Interviewer: The binder covers a largely helical surface of a phycobilisome protein from Cyanobacteriota, where hydrophobic patches lie among charged side chains.

The target sequence: MLSPAVQELITKAQIVSFESWISAEKPDVIQVFEQANQERQYLTDDQLKYLASQAGEKGEWLDIAKELRDRAPEIIDRARSEVLEQFPQITEPGGALYPEKRAENCWRDFWHFLRCIHYGIAGQSPQYTNPEGLHYMDLLYQELAVPLDAMVMGLESMKQIGIEQCGGDKKTELLPYFDHLIDRLKGFDGYRK

The starting minibinder, 63 residues long: KKSADEILEEFYELGADSFFSFAWLIDALEENGHEDLLDFLLENTIYSSNAEVVKKAREYLKK

In silico complex, binder last:
Amino acid sequence: MLSPAVQELITKAQIVSFESWISAEKPDVIQVFEQANQERQYLTDDQLKYLASQAGEKGEWLDIAKELRDRAPEIIDRARSEVLEQFPQITEPGGALYPEKRAENCWRDFWHFLRCIHYGIAGQSPQYTNPEGLHYMDLLYQELAVPLDAMVMGLESMKQIGIEQCGGDKKTELLPYFDHLIDRLKGFDGYRK
Amino acid sequence: KKSADEILEEFYELGADSFFSFAWLIDALEENGHEDLLDFLLENTIYSSNAEVVKKAREYLKK
Repeated sequence: MLSPAVQELITKAQIVSFESWISAEKPDVIQVFEQANQERQYLTDDQLKYLASQAGEKGEWLDIAKELRDRAPEIIDRARSEVLEQFPQITEPGGALYPEKRAENCWRDFWHFLRCIHYGIAGQSPQYTNPEGLHYMDLLYQELAVPLDAMVMGLESMKQIGIEQCGGDKKTELLPYFDHLIDRLKGFDGYRK
Repeated sequence: KKSADEILEEFYELGADSFFSFAWLIDALEENGHEDLLDFLLENTIYSSNAEVVKKAREYLKK
């Protein structure tokens, strides 16, 4: 049973922000990302096509974002496997991700972390998070005892797998998009304990 | 006790980044006795947007 305090933290942990994009990007482009984020969805084919029509020569970045979306279940499944190899008892009785439906919240969060990174890549801006929302996510994860070492490892795994599978000629240029979120989680009070 | 449709509407209206929002849905469905729907969703929506979760839940309920 989730307490009212935890339920409030869930609603406040809104970690996506495109506010820093306003000075460099058309309002109609930003609105596409706002609509996708409001639905908690990866960008659709129609949205990606519209973004391509507005970006001109930046199609390769949008193709990478599309491939990350299309391969997300595979990338997350592999990242999950790497976490379970490193922490083999984490889903057993007494482990931080026991019982199974608790672990599933972690895997769902991995899928949404990759969604946020996908927005940054499609928008060619590694600055896609809201510091206030990240603060509330830190509090939420502490309250729920989410194992931040496992979550950070999952993000590191997504970075390696996603860049290898989808990065093409942009492997080095993609690092900041994954590192942005990794570095924010490493800055959490819950992580530094 | 809230109906499944009421709970799905509230879940959709959360409008947040979904981090642990599925924990809210689990709690709501369990508290209100919708365990069959919950079991279906746990098996079929692990990598789904909130909109897709609601869509699949409504399709399940029509059967």

What kind of evidence do we have?

Designer: Every structure and binding effect here is a computed prediction, not an experimental finding.

Interviewer: In the binder's first loop, Ser18 hydrogen-bonds to target Arg40, and Phe19 nestles against target Ile15, Phe113 and Met137. Does mutating Ser18 to Asp and Phe19 to Lys impair binding?

Designer: Yes, predicted binding is severely impaired. Asp18 makes a backbone hydrogen bond to target Gln14, but Lys19 abandons the hydrophobic pocket, which probably suits a charge poorly.

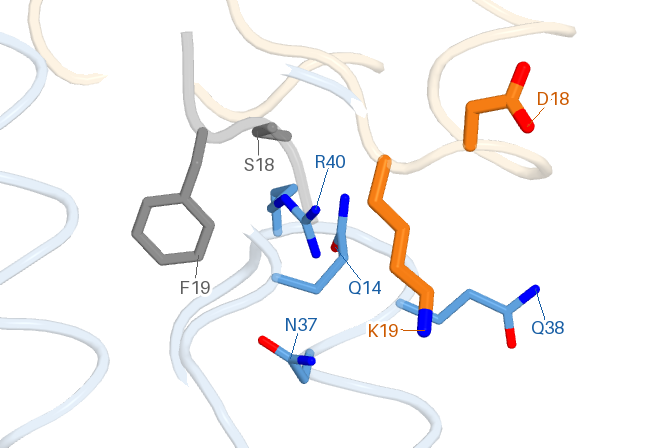
Ser18 to Asp and Phe19 to Lys near target Gln14 and Arg40, with old side chains gray, new ones orange and target residues blue. Throughout, dashed lines are the polar contacts of just the one model drawn; the text follows the consensus of the predictions, so the two can differ.

Interviewer: Phe22, in the binder's second helix, rests on target Arg108, while loop residue Ser48 grazes target Trp111 and His112. With Phe22 to Ile and Ser48 to Phe, does binding go down?

Designer: Yes, it falls sharply in the model. Ile22 still meets target Arg108, and Phe48 bonds to it through the backbone. Losing a flat ring against arginine may matter, though neither mutation is isolated.

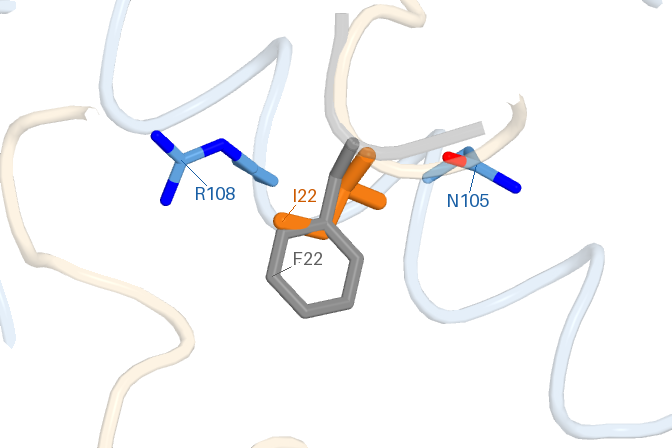
Phe22 to Ile beside target Asn105 and Arg108.

Interviewer: Phe11, in the binder's first helix, has no stable partner; Glu30, in the second, forms a salt bridge with target Lys101. What is expected of Phe11 to Val with Glu30 to Asn?

Designer: They are expected to diminish binding. Neither new residue holds a contact. The lost bridge may contribute, although binder Asp39 forms a replacement.

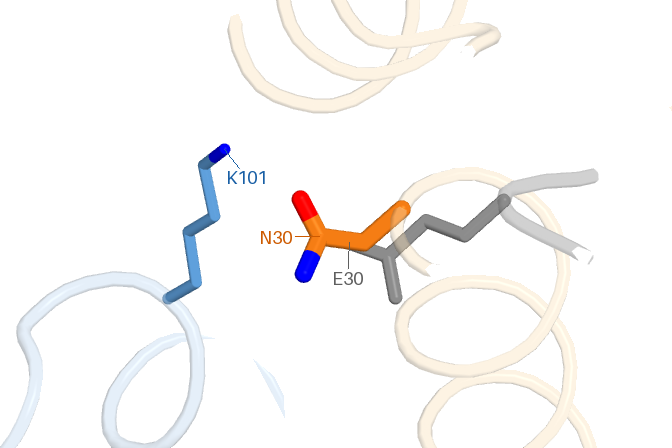
Glu30 to Asn near target Lys101.

Interviewer: Second-helix Trp24 lies against target Gln7. If Trp24 to Tyr were combined with Ser48 to Met, at that lightly touching loop position, would binding suffer?

Designer: No, predicted binding improves, and this variant becomes the incumbent, the design that subsequent mutations build on. Tyr24 keeps the same partner and Met48 still only brushes the target, so their contacts don't explain the gain.

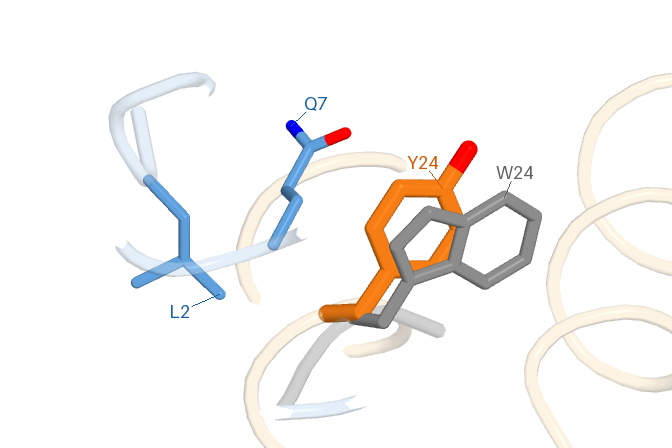
Trp24 to Tyr beside target Leu2 and Gln7.

Interviewer: Binder loop residue Asp17 now forms a salt bridge with target Arg40, and Phe19 occupies its pocket. Do Asp17 to Glu and Phe19 to Ile weaken the interaction?

Designer: No, the modelled interaction is essentially unaffected, and the incumbent stays. Glu17 bonds to target Arg40 through the backbone, while Ile19 retains target Ile15 and His112. A smaller hydrophobic residue seems tolerable in this pairing.

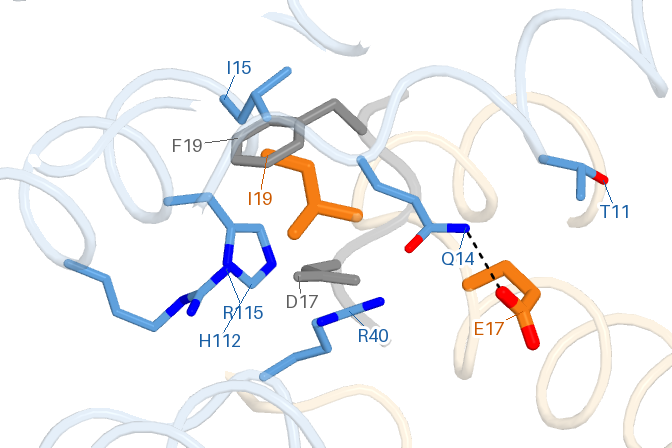
Asp17 to Glu and Phe19 to Ile among target Ile15, Arg40 and His112.

Interviewer: The binder's Phe20, in that loop, contacts target Asn105, Leu144 and Val146; second-helix Ile26 meets target Lys101. Do Phe20 to Pro and Ile26 to Leu hurt?

Designer: Yes, they hurt predicted binding. Leu26 keeps its partner, but Pro20 touches target Leu140 instead. Proline lacks an amide hydrogen, which plausibly explains a lost backbone bond to target Asp109.

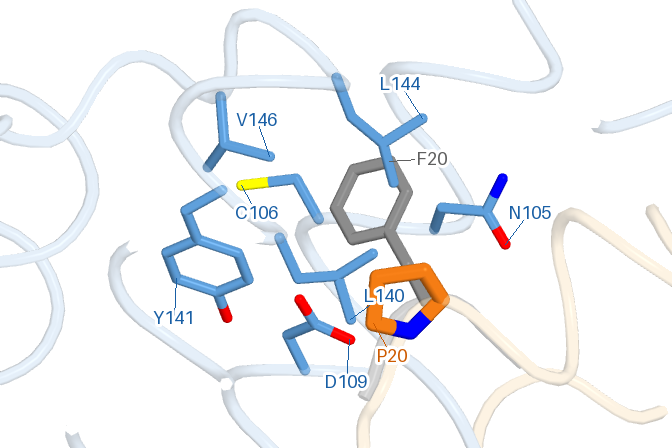
Phe20 to Pro near target Asp109, Leu140 and Leu144.

Interviewer: Second-helix Asp27 touches target Met1 and bonds to the backbone of target Leu2. Third-helix Leu42 lies against target Lys101 and Glu104. Do Asp27 to Val and Leu42 to Trp impair binding?

Designer: Yes, computed binding is impaired. Val27 contacts both terminal residues and Trp42 adds target Glu100, but backbone bonds to target Asn105 and Asp109 disappear. Perhaps the bulky indole unsettles the fit.

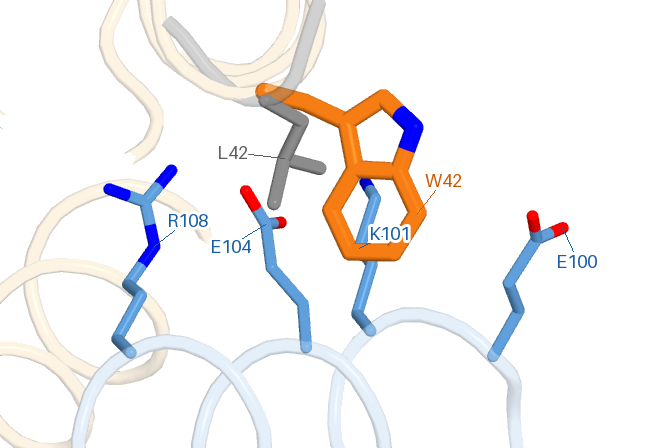
Leu42 to Trp beside target Glu100, Lys101 and Glu104.

Interviewer: In the binder's loops, Ala16 leans on target Arg40 and Met48 skims target Trp111 and His112. After Ala16 to Asp and Met48 to Leu, does binding drop?

Designer: Yes, it is predicted to drop. Asp16 gains a backbone bond to target Arg40 but no salt bridge, and Leu48 grazes target Arg108. Binder Tyr47 loses target Pro73 and Ile76, which may be the cost.

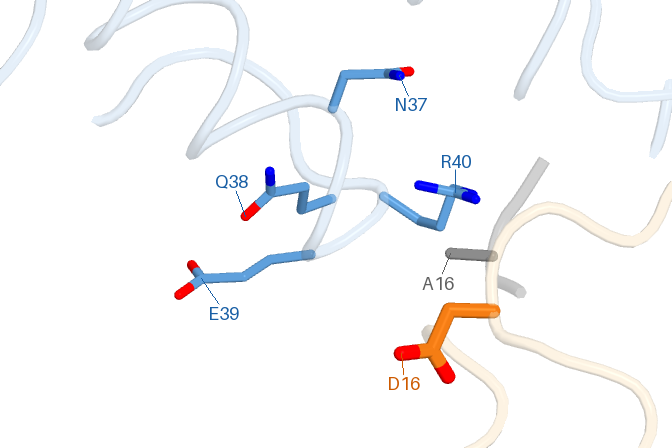
Ala16 to Asp near target Glu39 and Arg40.

Interviewer: First-helix Tyr12 just reaches target Glu39, and loop residue Ser49 sits against target Arg40. What should Tyr12 to Ala with Ser49 to Arg do?

Designer: They are expected to diminish binding greatly. Arg49 forms a salt bridge with target Glu39, while Ala12 has no lasting contact. Removing a large side chain might loosen the binder, or arginine might crowd the interface.

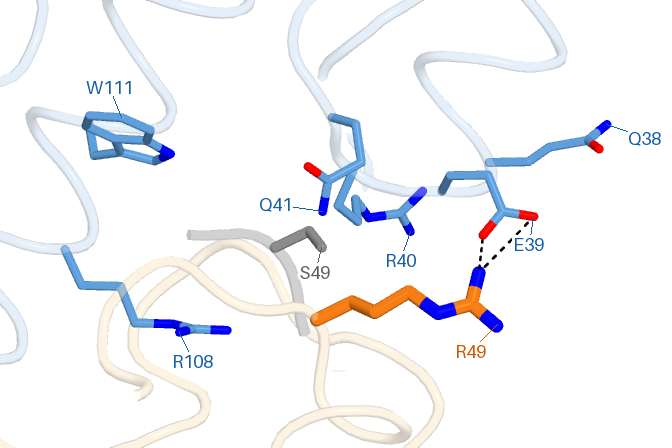
Ser49 to Arg among target Glu39, Arg40 and Gln41.

Interviewer: Binder Ala16 and Asp17 both engage target Arg40. Would binding suffer with Ala16 to Asp and Asp17 to Glu?

Designer: Yes, in the model it would. Both make backbone bonds to that arginine and Glu17 bonds to target Gln14, but the salt bridge goes. Both Asp16 variants lose, hinting that acid is unwelcome there.

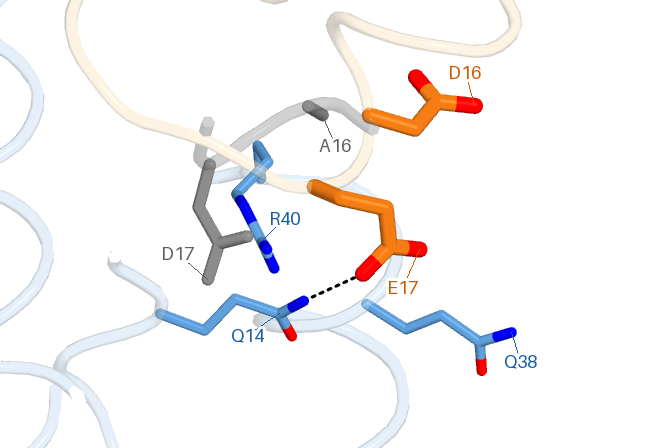
Ala16 to Asp and Asp17 to Glu near target Gln14 and Arg40.

Interviewer: Binder Phe20 covers target Leu144 and Val146, and Phe22 covers target Arg108. Do Phe20 to Ser and Phe22 to Asp weaken the interaction?

Designer: Yes, the predicted interaction weakens. Ser20 hydrogen-bonds to target Asp109 and Asp22 pairs with target Arg108. These polar contacts compete with water and apparently cannot replace the rings.

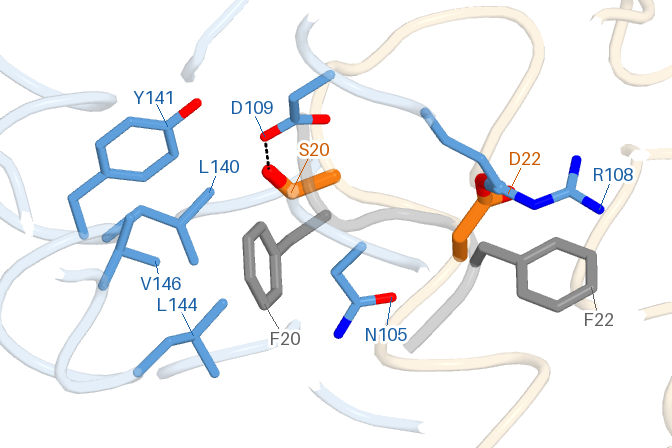
Phe20 to Ser and Phe22 to Asp near target Arg108, Asp109 and Leu144.

Interviewer: Binder Asp17 bridges to target Arg40, and Phe20 has its backbone bond to target Asp109. Do Asp17 to Ser and Phe20 to Pro hurt?

Designer: No, computed binding is essentially unchanged, so the incumbent stays. Pro20 makes little contact, but Ser17 gains a backbone bond to target Gln14, and binder Ala16 and Ser18 gain them to target Arg40. The rearranged loop may offset proline's cost.

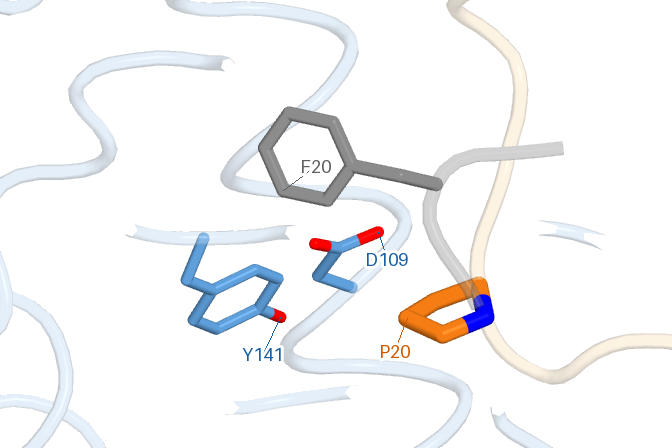
Phe20 to Pro near target Asp109 and Tyr141.

Interviewer: Binder Phe22 meets target Arg108, and Leu42 meets target Lys101 and Glu104. Do Phe22 to Trp and Leu42 to Met impair binding?

Designer: Yes, modelled binding is impaired. Both keep their partners, leaving no clear explanation.

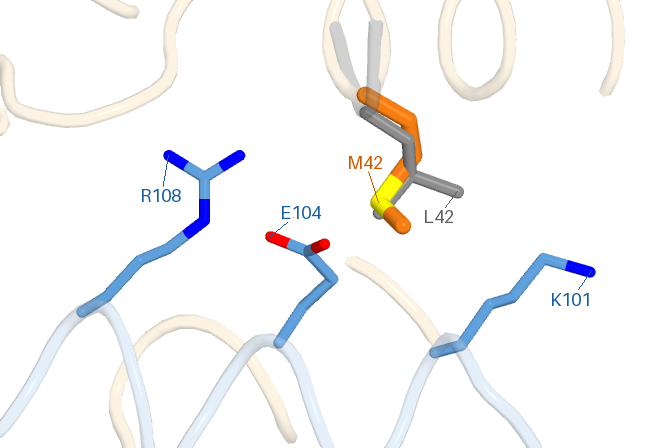
Leu42 to Met beside target Lys101, Glu104 and Arg108.

Interviewer: Binder Asp17 pairs with target Arg40, and Asp27 bonds to target Leu2. After Asp17 to Ser and Asp27 to Leu, does binding go down?

Designer: No, predicted binding goes up, and both mutations enter the incumbent. Ser17 touches target Gln14 and makes a backbone bond to target Arg40. Leu27 lies against target Met1 and Leu2, whose oily side chains plausibly prefer it to an acid, though either mutation could be responsible.

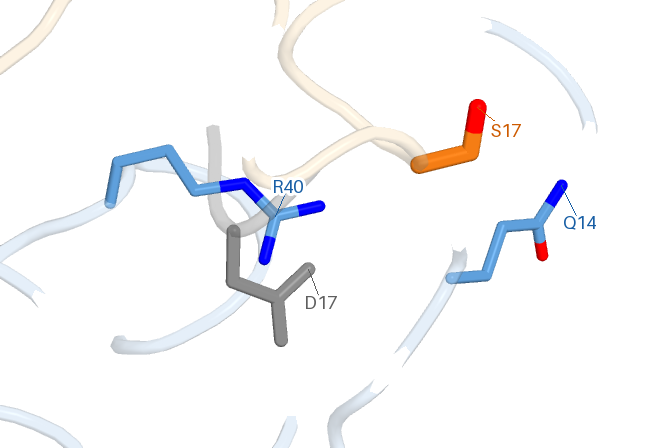
Asp17 to Ser near target Gln14 and Arg40.

Interviewer: In the binder's second helix, Phe22 still rests on target Arg108 and Glu31 brushes target Leu2. What is the expected effect of Phe22 to Tyr with Glu31 to Asp?

Designer: A large loss of binding is expected. Tyr22 keeps its partner, Asp31 bonds to the backbone of target Leu2, and binder Ile46 loses target Glu104. Such modest changes don't explain the size of the drop.

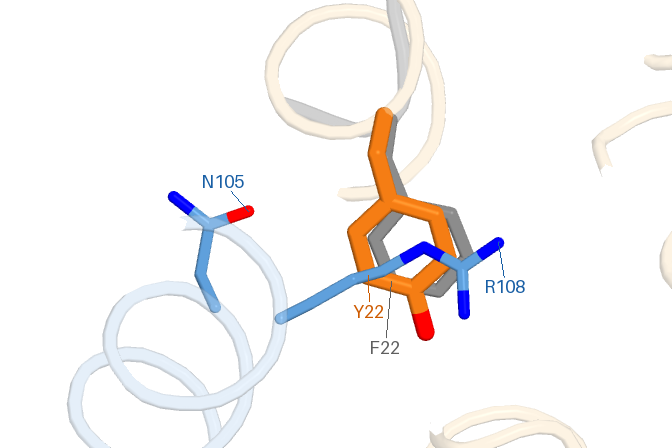
Phe22 to Tyr beside target Asn105 and Arg108.

Interviewer: Second-helix Ala23 scarcely reaches target Ile10 and Asn105, while binder Leu42 contacts target Lys101 and Glu104. Would binding suffer with Ala23 to Glu and Leu42 to Ile?

Designer: No, it is predicted to improve, making this the incumbent. Ile42 keeps both partners, while Glu23 reaches target Leu2 and hydrogen-bonds to target Asn105. Its longer polar side chain may help, but the whole pose also shifts.

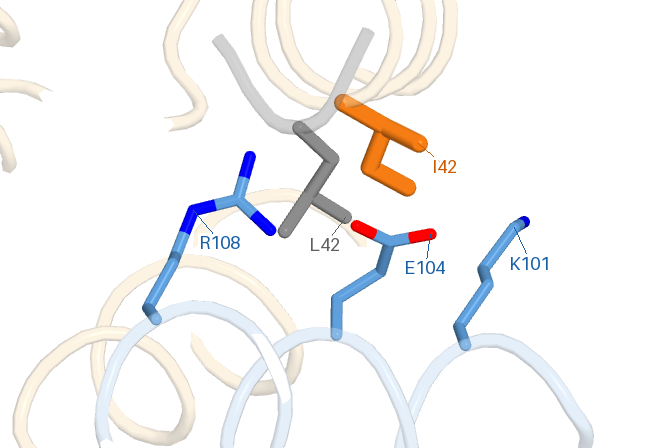
Leu42 to Ile beside target Lys101, Glu104 and Arg108.

Interviewer: Binder Ile26 touches target Lys101, and fourth-helix Ala51 has no regular partner. Do Ile26 to Phe and Ala51 to Pro weaken the interaction?

Designer: Yes, the computed interaction weakens greatly, even though Phe26 adds target Asn105 and Pro51 meets target Glu39. Proline may distort its helix, or the ring may fit poorly.

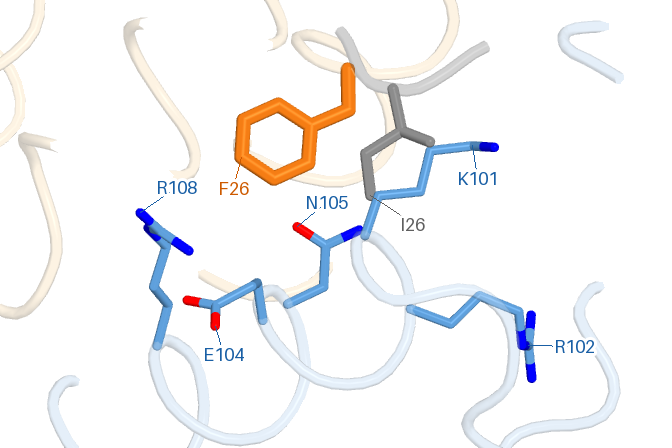
Ile26 to Phe near target Lys101 and Asn105.

Interviewer: Which design comes out best overall?

Designer: The one carrying Asp17 to Ser, Ala23 to Glu, Trp24 to Tyr, Asp27 to Leu, Leu42 to Ile and Ser48 to Met. It is predicted to bind far better than the start, with a confidently modelled interface.

Its sequence: KKSADEILEEFYELGASSFFSFEYLILALEENGHEDLLDFLIENTIYMSNAEVVKKAREYLKK

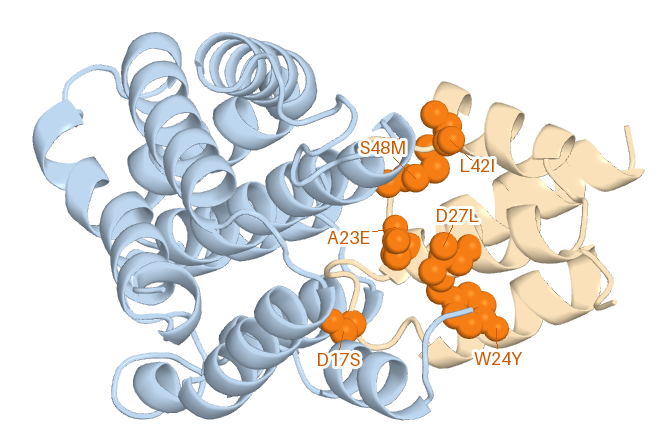
The final complex, with the target pale blue, the binder pale orange and the mutated side chains as orange spheres.

Interviewer: What does this target want from a binder?

Designer: The predictions favor a hydrophobic center: binder Phe19 against target Ile15, Phe113 and Met137, and binder Phe20 against target Leu144 and Val146. Isoleucine at 19 and proline at 20 break even only alongside a mutation at 17. Phenylalanine is favored at 22, against target Arg108, since every variant replacing it loses.

Around that center, they favor a small polar residue at 17 bonding to the target backbone, glutamate at 23 reaching target Asn105, and tyrosine at 24 and leucine at 27 covering target Met1 and Leu2. Binder Ile26, Ile42 and the acidic Glu30 surround target Lys101, while binder Tyr47 lies against target Pro73, Ile76 and Trp111 and bonds to target Asp77.

They disfavor variants with lysine at 19, aspartate at 16, large rings at 26 or 42, arginine at 49 or proline at 51, though each comes paired with another mutation that may share the blame. A new salt bridge does not guarantee better predicted binding.